# Tuning a nanobody interface against the toxin RelE

The target is the addiction module toxin RelE from Nitrospirillum: MRVILTPQAQAEYIEAIEWYRQQAPGLDKRLRAAFADTRKRIAAGPLRFPSTIGGTRRARLRDFPYLVIYRLAGDTIQVVAFFHTSRRPRQWQRRM

The starting binder is a nanobody (VHH): EVQLVESGGGLVQAGGSLRLSCVASGITLGKNIMAWYRQPPGNERDWVATILRSSTMYADSVKGRFTVSRDNAKNTLYLQMNSLEPEDTATYYCWDFNHFIWGQGTLVTVSS

The two are predicted to dock like this:
Amino acid sequence: MRVILTPQAQAEYIEAIEWYRQQAPGLDKRLRAAFADTRKRIAAGPLRFPSTIGGTRRARLRDFPYLVIYRLAGDTIQVVAFFHTSRRPRQWQRRM
Amino acid sequence: EVQLVESGGGLVQAGGSLRLSCVASGITLGKNIMAWYRQPPGNERDWVATILRSSTMYADSVKGRFTVSRDNAKNTLYLQMNSLEPEDTATYYCWDFNHFIWGQGTLVTVSS
């Protein structure tokens, strides 16, 4: 199954990448690797992760305090949020 | 209330060693991404070291001399500093990437 990001999810991911890059050299590369691993795990078993509201599911990144919020749309896995666990869930839920 | 409290700073001669501690309360450090930063007098805060769940990362200036570690039983992050140089003089801070909190800092002074 193919994994795509909505524009909002991509913006959140890019913002996180840039923020970690400014905090410590190489931390952005570690975040990229963690998200790539999470996308592989979702693609391998999209129904294995806990359900959330609006027909979505959530997967937690390894090492990093982010949730990948996604839904199935036909043959495609659509990531609708890349969301820091300390932020209020309503910020992404409004996109549903 | 979540707090990070650093300790172990002090005055040390060049070539010496210190071990800094960062004790957390109100949270469990567990698998959090934690880091040490330092602020030399009159300068910006610089990154020193990061500890992730299963790995560590170091600034080039401290590689081989500093070791970051944690003790989950004591809910404490450590920075072992060896072969200290006058350029290591700074206030050292711990940082929790999961909760976005700083400690108060502990001053390290390395004299020549």

Residues are numbered sequentially along each chain, not by an antibody scheme. The site joins a helical surface of RelE (Trp19, Tyr20, Gln23, Leu27, Arg30) to loop residues 24–26 and 63–65 and the strand residue His84. The nanobody meets it with all three CDRs and with framework residues Tyr37 and Trp47.

Every structure here, and every gain, loss or tie, is a computational estimate. Each round mutates the baseline, the best design so far.

## Round 1: Leu52Met + Phe100Leu

Should Leu52Met + Phe100Leu be made, recognition of RelE is predicted to improve. In CDR2, Met52 keeps the target's Phe64 and trades Asp63 for Arg30. In CDR3, the smaller Leu100 leaves the target's Trp19 but stays against His84, to which the binder's Phe97 gains a backbone hydrogen bond. Neither mutation can be credited alone, and both enter the baseline.

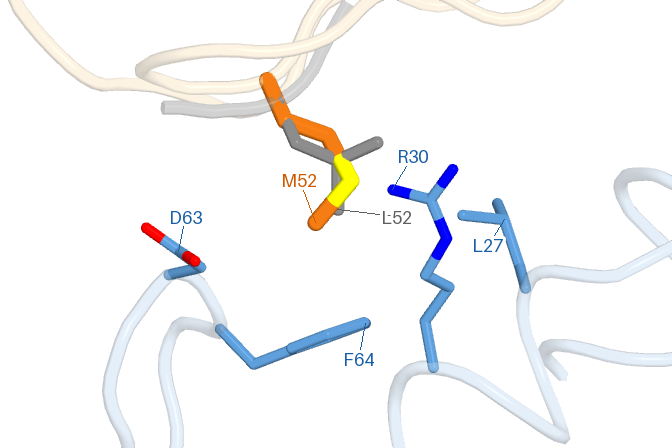
Leu52Met, with the old side chain gray, the new one orange, and target Leu27, Arg30, Asp63 and Phe64 blue. The close-ups each come from a single predicted structure, whose polar contacts are dashed; the discussion ignores those that don't recur across predictions.

## Round 2: Phe97Trp

The interaction made by the Phe97Trp variant is predicted to lose much strength against the baseline. Phe97 lies against the target's Trp19, Tyr20, Gln23 and Leu27, whereas the variant cannot be placed reliably. The larger indole may not fit these surroundings, so Phe97 stays.

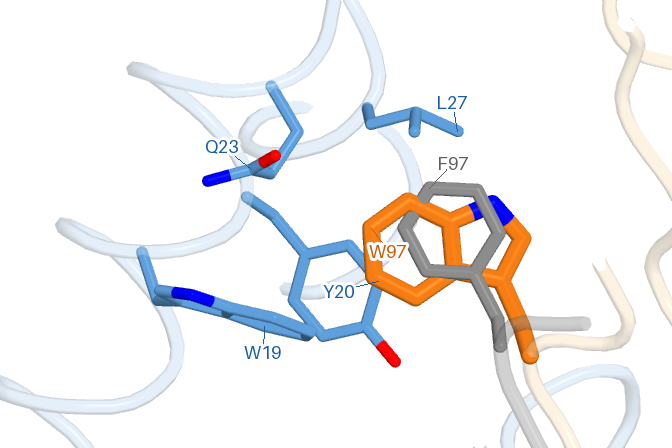
Phe97Trp with target Trp19, Tyr20, Gln23 and Leu27.

## Round 3: Met52His + Asn98Val

Here Met52His + Asn98Val is examined. Predicted binding is greatly diminished, and no convincing complex emerges. A polar ring replaces the flexible methionine beside the target's Arg30 and Phe64, while a branched side chain replaces the CDR3 asparagine on its Pro65. Either could be responsible; both are dropped.

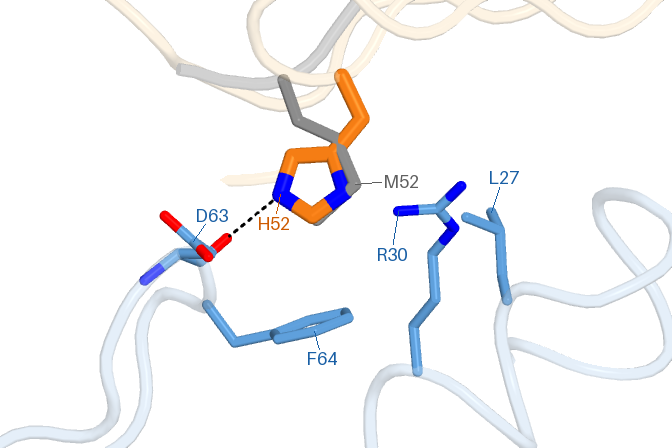
Met52His with target Leu27, Arg30, Asp63 and Phe64.

## Round 4: Arg53Asp + Leu100Tyr

With Arg53Asp + Leu100Tyr, modelled recognition deteriorates sharply, leaving the binding mode uncertain. Arg53 in CDR2 forms a salt bridge with the target's Asp63, which an aspartate would be expected to repel. Tyrosine also adds bulk beside the target's His84, so the causes cannot be separated. The baseline stands.

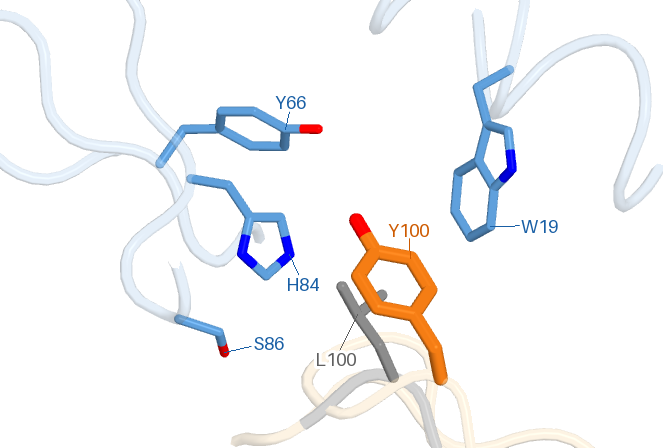
Leu100Tyr with target Trp19, Tyr66, His84 and Ser86.

## Round 5: Trp95Glu

The Trp95Glu variant makes a far weaker predicted interaction than the baseline, with no dependable pose. Trp95 in CDR3 rests against the target's Trp19. Glutamate probably fails because it puts a charge where two aromatic surfaces meet, and it is discarded.

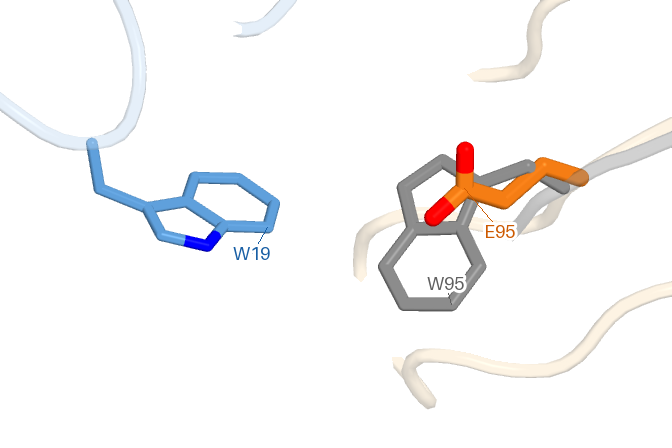
Trp95Glu with target Trp19.

## Round 6: Ile33Thr

Ile33Thr is examined next. Computed binding falls steeply, and the model finds no settled arrangement. Ile33 in CDR1 touches the target's Asp63 and Phe64; threonine keeps the branching but is smaller and more polar. The hydrophobic contact with Phe64 probably matters, and isoleucine remains.

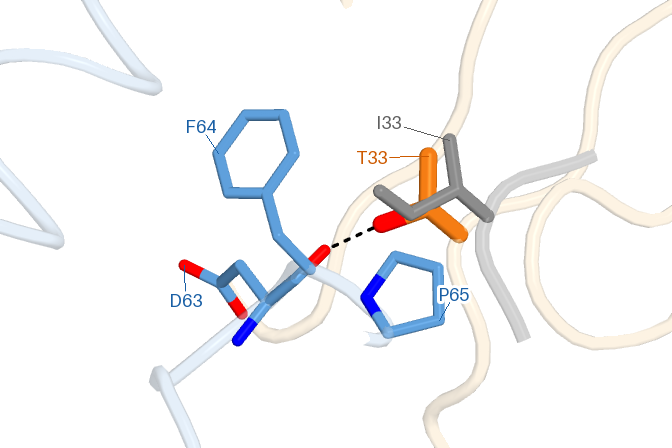
Ile33Thr with target Asp63, Phe64 and Pro65.

## Round 7: Trp95Phe

Should Trp95Phe be made, recognition is expected to improve. Both residues contact the target's Trp19, so the contacts do not explain the gain. Perhaps the smaller ring fits more easily while preserving aromatic packing. Phe95 joins the baseline.

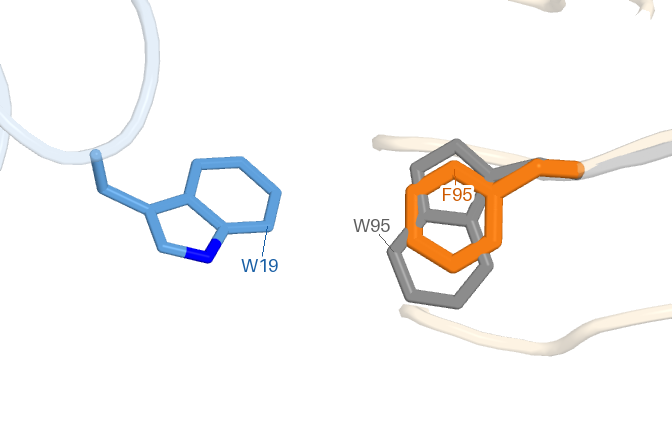
Trp95Phe with target Trp19.

## Round 8: Ser55Asp + Met57Trp

The interaction made by the Ser55Asp + Met57Trp variant gains predicted strength. At CDR2 position 55, a hydrogen bond to the target's Arg30 becomes a salt bridge. Trp57 retains methionine's contacts with the target's Leu27 and Arg30, adds Gly26, and hydrogen-bonds to the Pro25 backbone. The binder's Ile33 and Thr50 also reach Leu27, and Met52 reaches Asp63. Charge pairing and broader packing may both contribute, and the pair is carried forward.

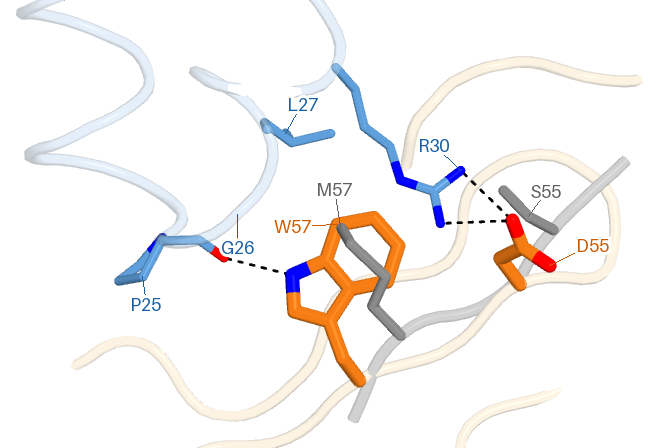
Ser55Asp + Met57Trp with target Pro25, Gly26, Leu27 and Arg30.

## Round 9: Phe97Trp

Here Phe97Trp is examined on the current baseline. Predicted binding is essentially unaffected. Trp97 keeps the target's Trp19, Tyr20, Gln23, Ala24 and His84 but loses Leu27, which the binder's Met52 picks up. The hydrogen bond from Trp57 to the target's Pro25 disappears. The contrast with round 2 suggests that the intervening mutations make the indole tolerable, but without a gain Phe97 stays.

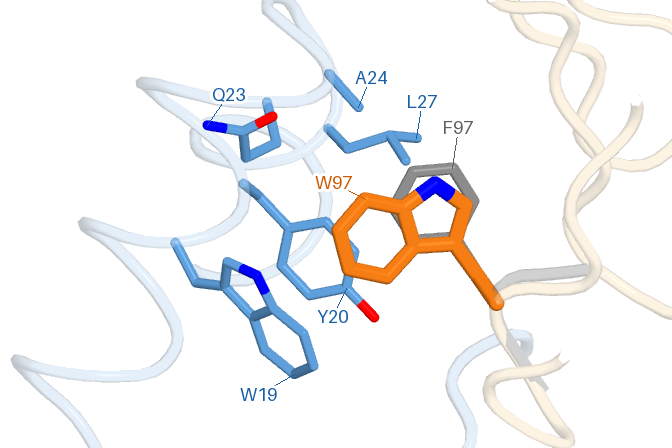
Phe97Trp with target Trp19, Tyr20, Gln23, Ala24 and Leu27.

## Round 10: Phe95Asn

Should Phe95Asn be made, predicted recognition deteriorates severely. Asn95 holds no stable contact with the target, and Trp19 loses its packing against both this position and the binder's Leu100. As with glutamate, a polar side chain seems a poor substitute for a ring. Phe95 is retained.

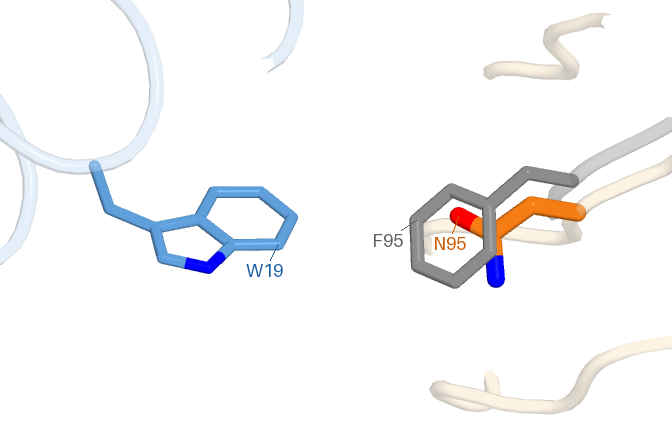
Phe95Asn with target Trp19.

## Round 11: Trp57Asn + Phe95Trp

The Trp57Asn + Phe95Trp variant loses modelled strength against the baseline. Asn57 preserves the hydrogen bond to the target's Pro25 but gives up packing on Gly26, Leu27 and Arg30. Trp95 still meets the target's Trp19, though it reverses the gain of round 7. Both may cost something, and neither is kept.

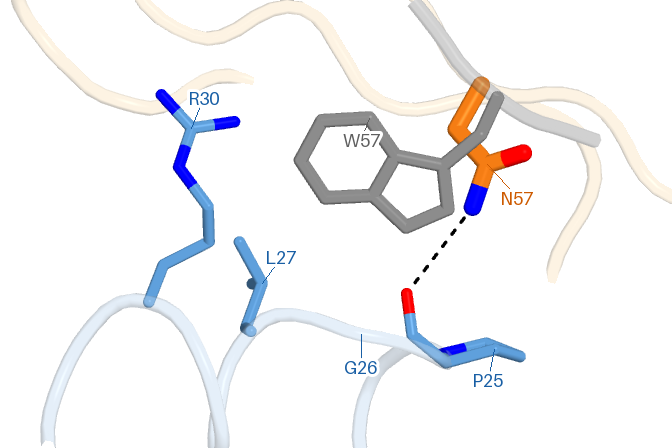
Trp57Asn with target Pro25, Gly26, Leu27 and Arg30.

## Round 12: Phe97Gln

Consider Phe97Gln. Predicted binding is diminished by it. Glutamine keeps the target's Trp19, Tyr20 and His84 and adds a hydrogen bond to Tyr20, but loses Gln23, Ala24 and Leu27. One polar bond apparently cannot repay that lost packing, so the baseline is unchanged.

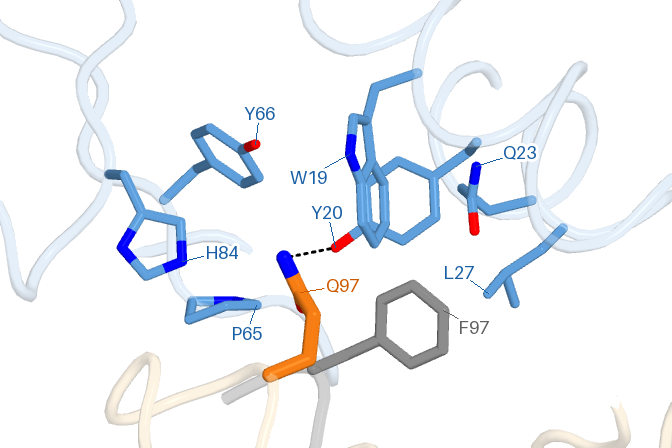
Phe97Gln with target Trp19, Tyr20, Gln23, Leu27, Pro65, Tyr66 and His84.

## Round 13: Met52Leu

If Met52Leu restores the original residue, recognition is predicted to improve. Leucine keeps the target's Arg30, Asp63 and Phe64 and adds Leu27, plausibly bridging helix and loop better. The gain comes despite losses elsewhere, including the bond from Trp57 to the target's Pro25. Leu52 is adopted. This hints that Phe100Leu drove round 1, although the background has since changed.

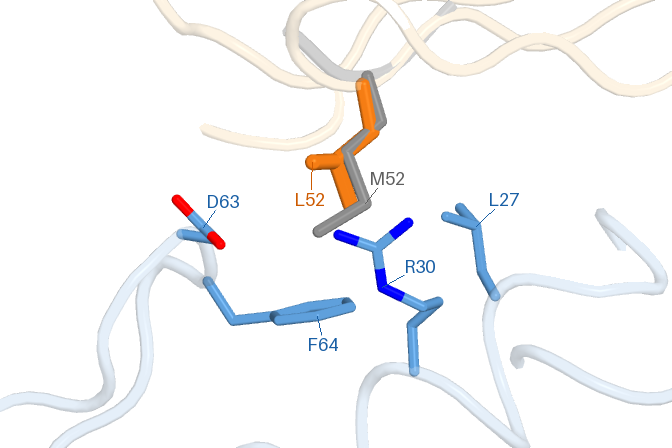
Met52Leu with target Leu27, Arg30, Asp63 and Phe64.

## Round 14: Leu100Arg

The interaction made by the Leu100Arg variant loses predicted strength. Leu100 now touches the target's Trp19 and His84; arginine keeps Trp19 but exchanges His84 for a hydrogen bond to Tyr66. The binder's Leu52 also loses the target's Leu27. A compact nonpolar side chain seems better suited here, and Leu100 stays.

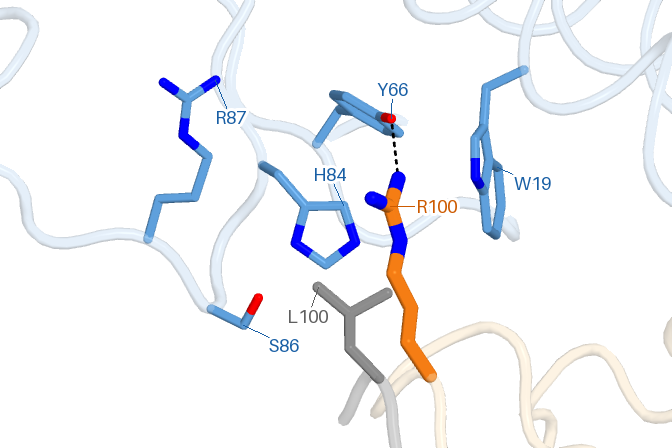
Leu100Arg with target Trp19, Tyr66, His84, Ser86 and Arg87.

## Round 15: Trp57Met

Here Trp57Met is examined. Computed binding is greatly diminished. Methionine still touches the target's Gly26, Leu27 and Arg30, but the binder's Ile33, Thr50 and Leu52 all lose Leu27. The indole may therefore support the whole cluster around that leucine. Trp57 is kept.

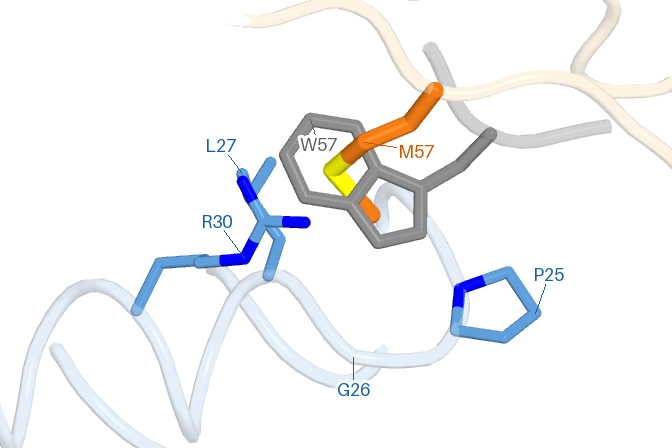
Trp57Met with target Pro25, Gly26, Leu27 and Arg30.

## Round 16: Leu52Ile + Phe97Pro

Should Leu52Ile + Phe97Pro be made, recognition is expected to deteriorate sharply. Ile52 loses the target's Leu27. Pro97 retains the backbone bond to His84 but none of the packing on Trp19, Tyr20, Ala24 and Leu27. Removing the aromatic ring is a likely cause, though it is not isolated. Both mutations are dropped.

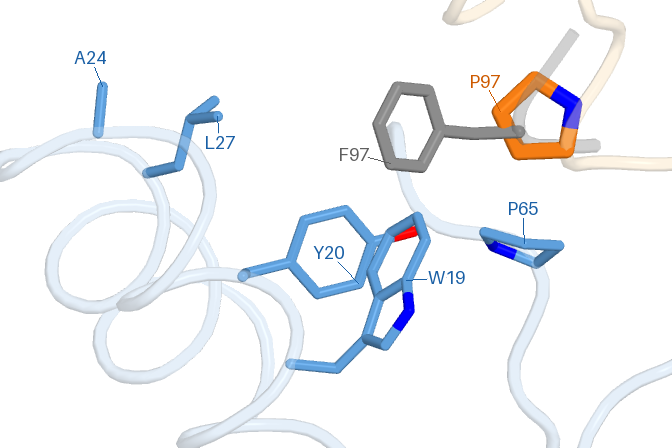
Phe97Pro with target Trp19, Tyr20, Ala24, Leu27 and Pro65.

## Round 17: Leu100Gln

The Leu100Gln variant makes a weaker predicted interaction than the baseline. Glutamine stays against the target's His84 and hydrogen-bonds to Ser86, but leaves Trp19, while the binder's Asn98 loses its own backbone bond to Ser86. The polar contact seems merely to replace another, at the cost of hydrophobic packing. Leu100 remains.

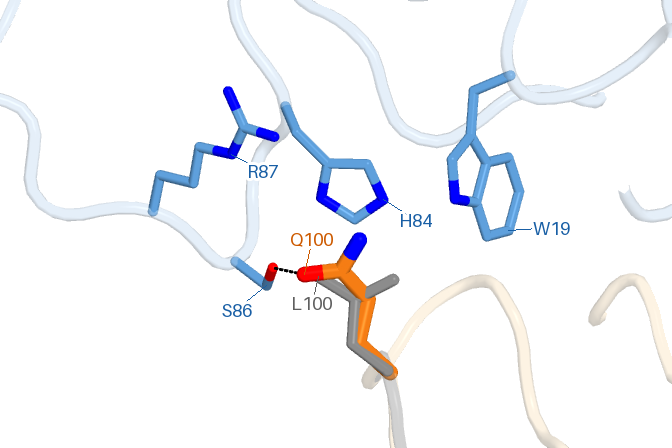
Leu100Gln with target Trp19, His84, Ser86 and Arg87.

## What the predictions favor against RelE

The best design is the baseline from round 13: EVQLVESGGGLVQAGGSLRLSCVASGITLGKNIMAWYRQPPGNERDWVATILRSDTWYADSVKGRFTVSRDNAKNTLYLQMNSLEPEDTATYYCFDFNHLIWGQGTLVTVSS

It carries Ser55Asp + Met57Trp + Trp95Phe + Phe100Leu. Its modelled interface is confident, and its predicted binding is far better than that of the start.

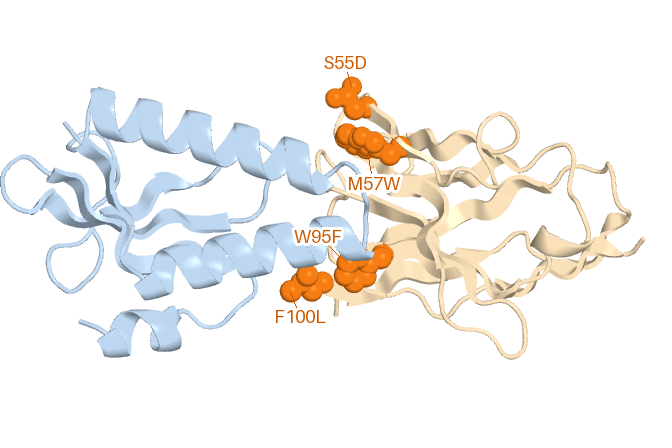
The final complex, with the target pale blue, the binder pale orange and side chains that differ from the start as orange spheres.

The predictions favor hydrophobic cover for two parts of the target. Around its Leu27 and Phe64, the binder does best with Ile33, Leu52 and a broad Trp57. Around its Trp19, the preferred residues are Phe97, which also spans Tyr20, Ala24 and Leu27, and a compact Leu100 reaching His84. Phenylalanine is also preferred at binder position 95, although its Trp19 contact is not evident in the final model.

Complementary charges accompany this packing: binder Asp55 pairs with target Arg30, and binder Arg53 with target Asp63, though neither was mutated alone. Backbone hydrogen bonds link binder residues 97 and 98 to the target's His84 and Ser86.

The predictions disfavor shrinking position 57 and placing polar or charged side chains at 33, 95, 97 or 100. Extra bulk at 97 is neutral at best. At 97 and 100, a new hydrogen bond does not make up for the nonpolar packing it displaces.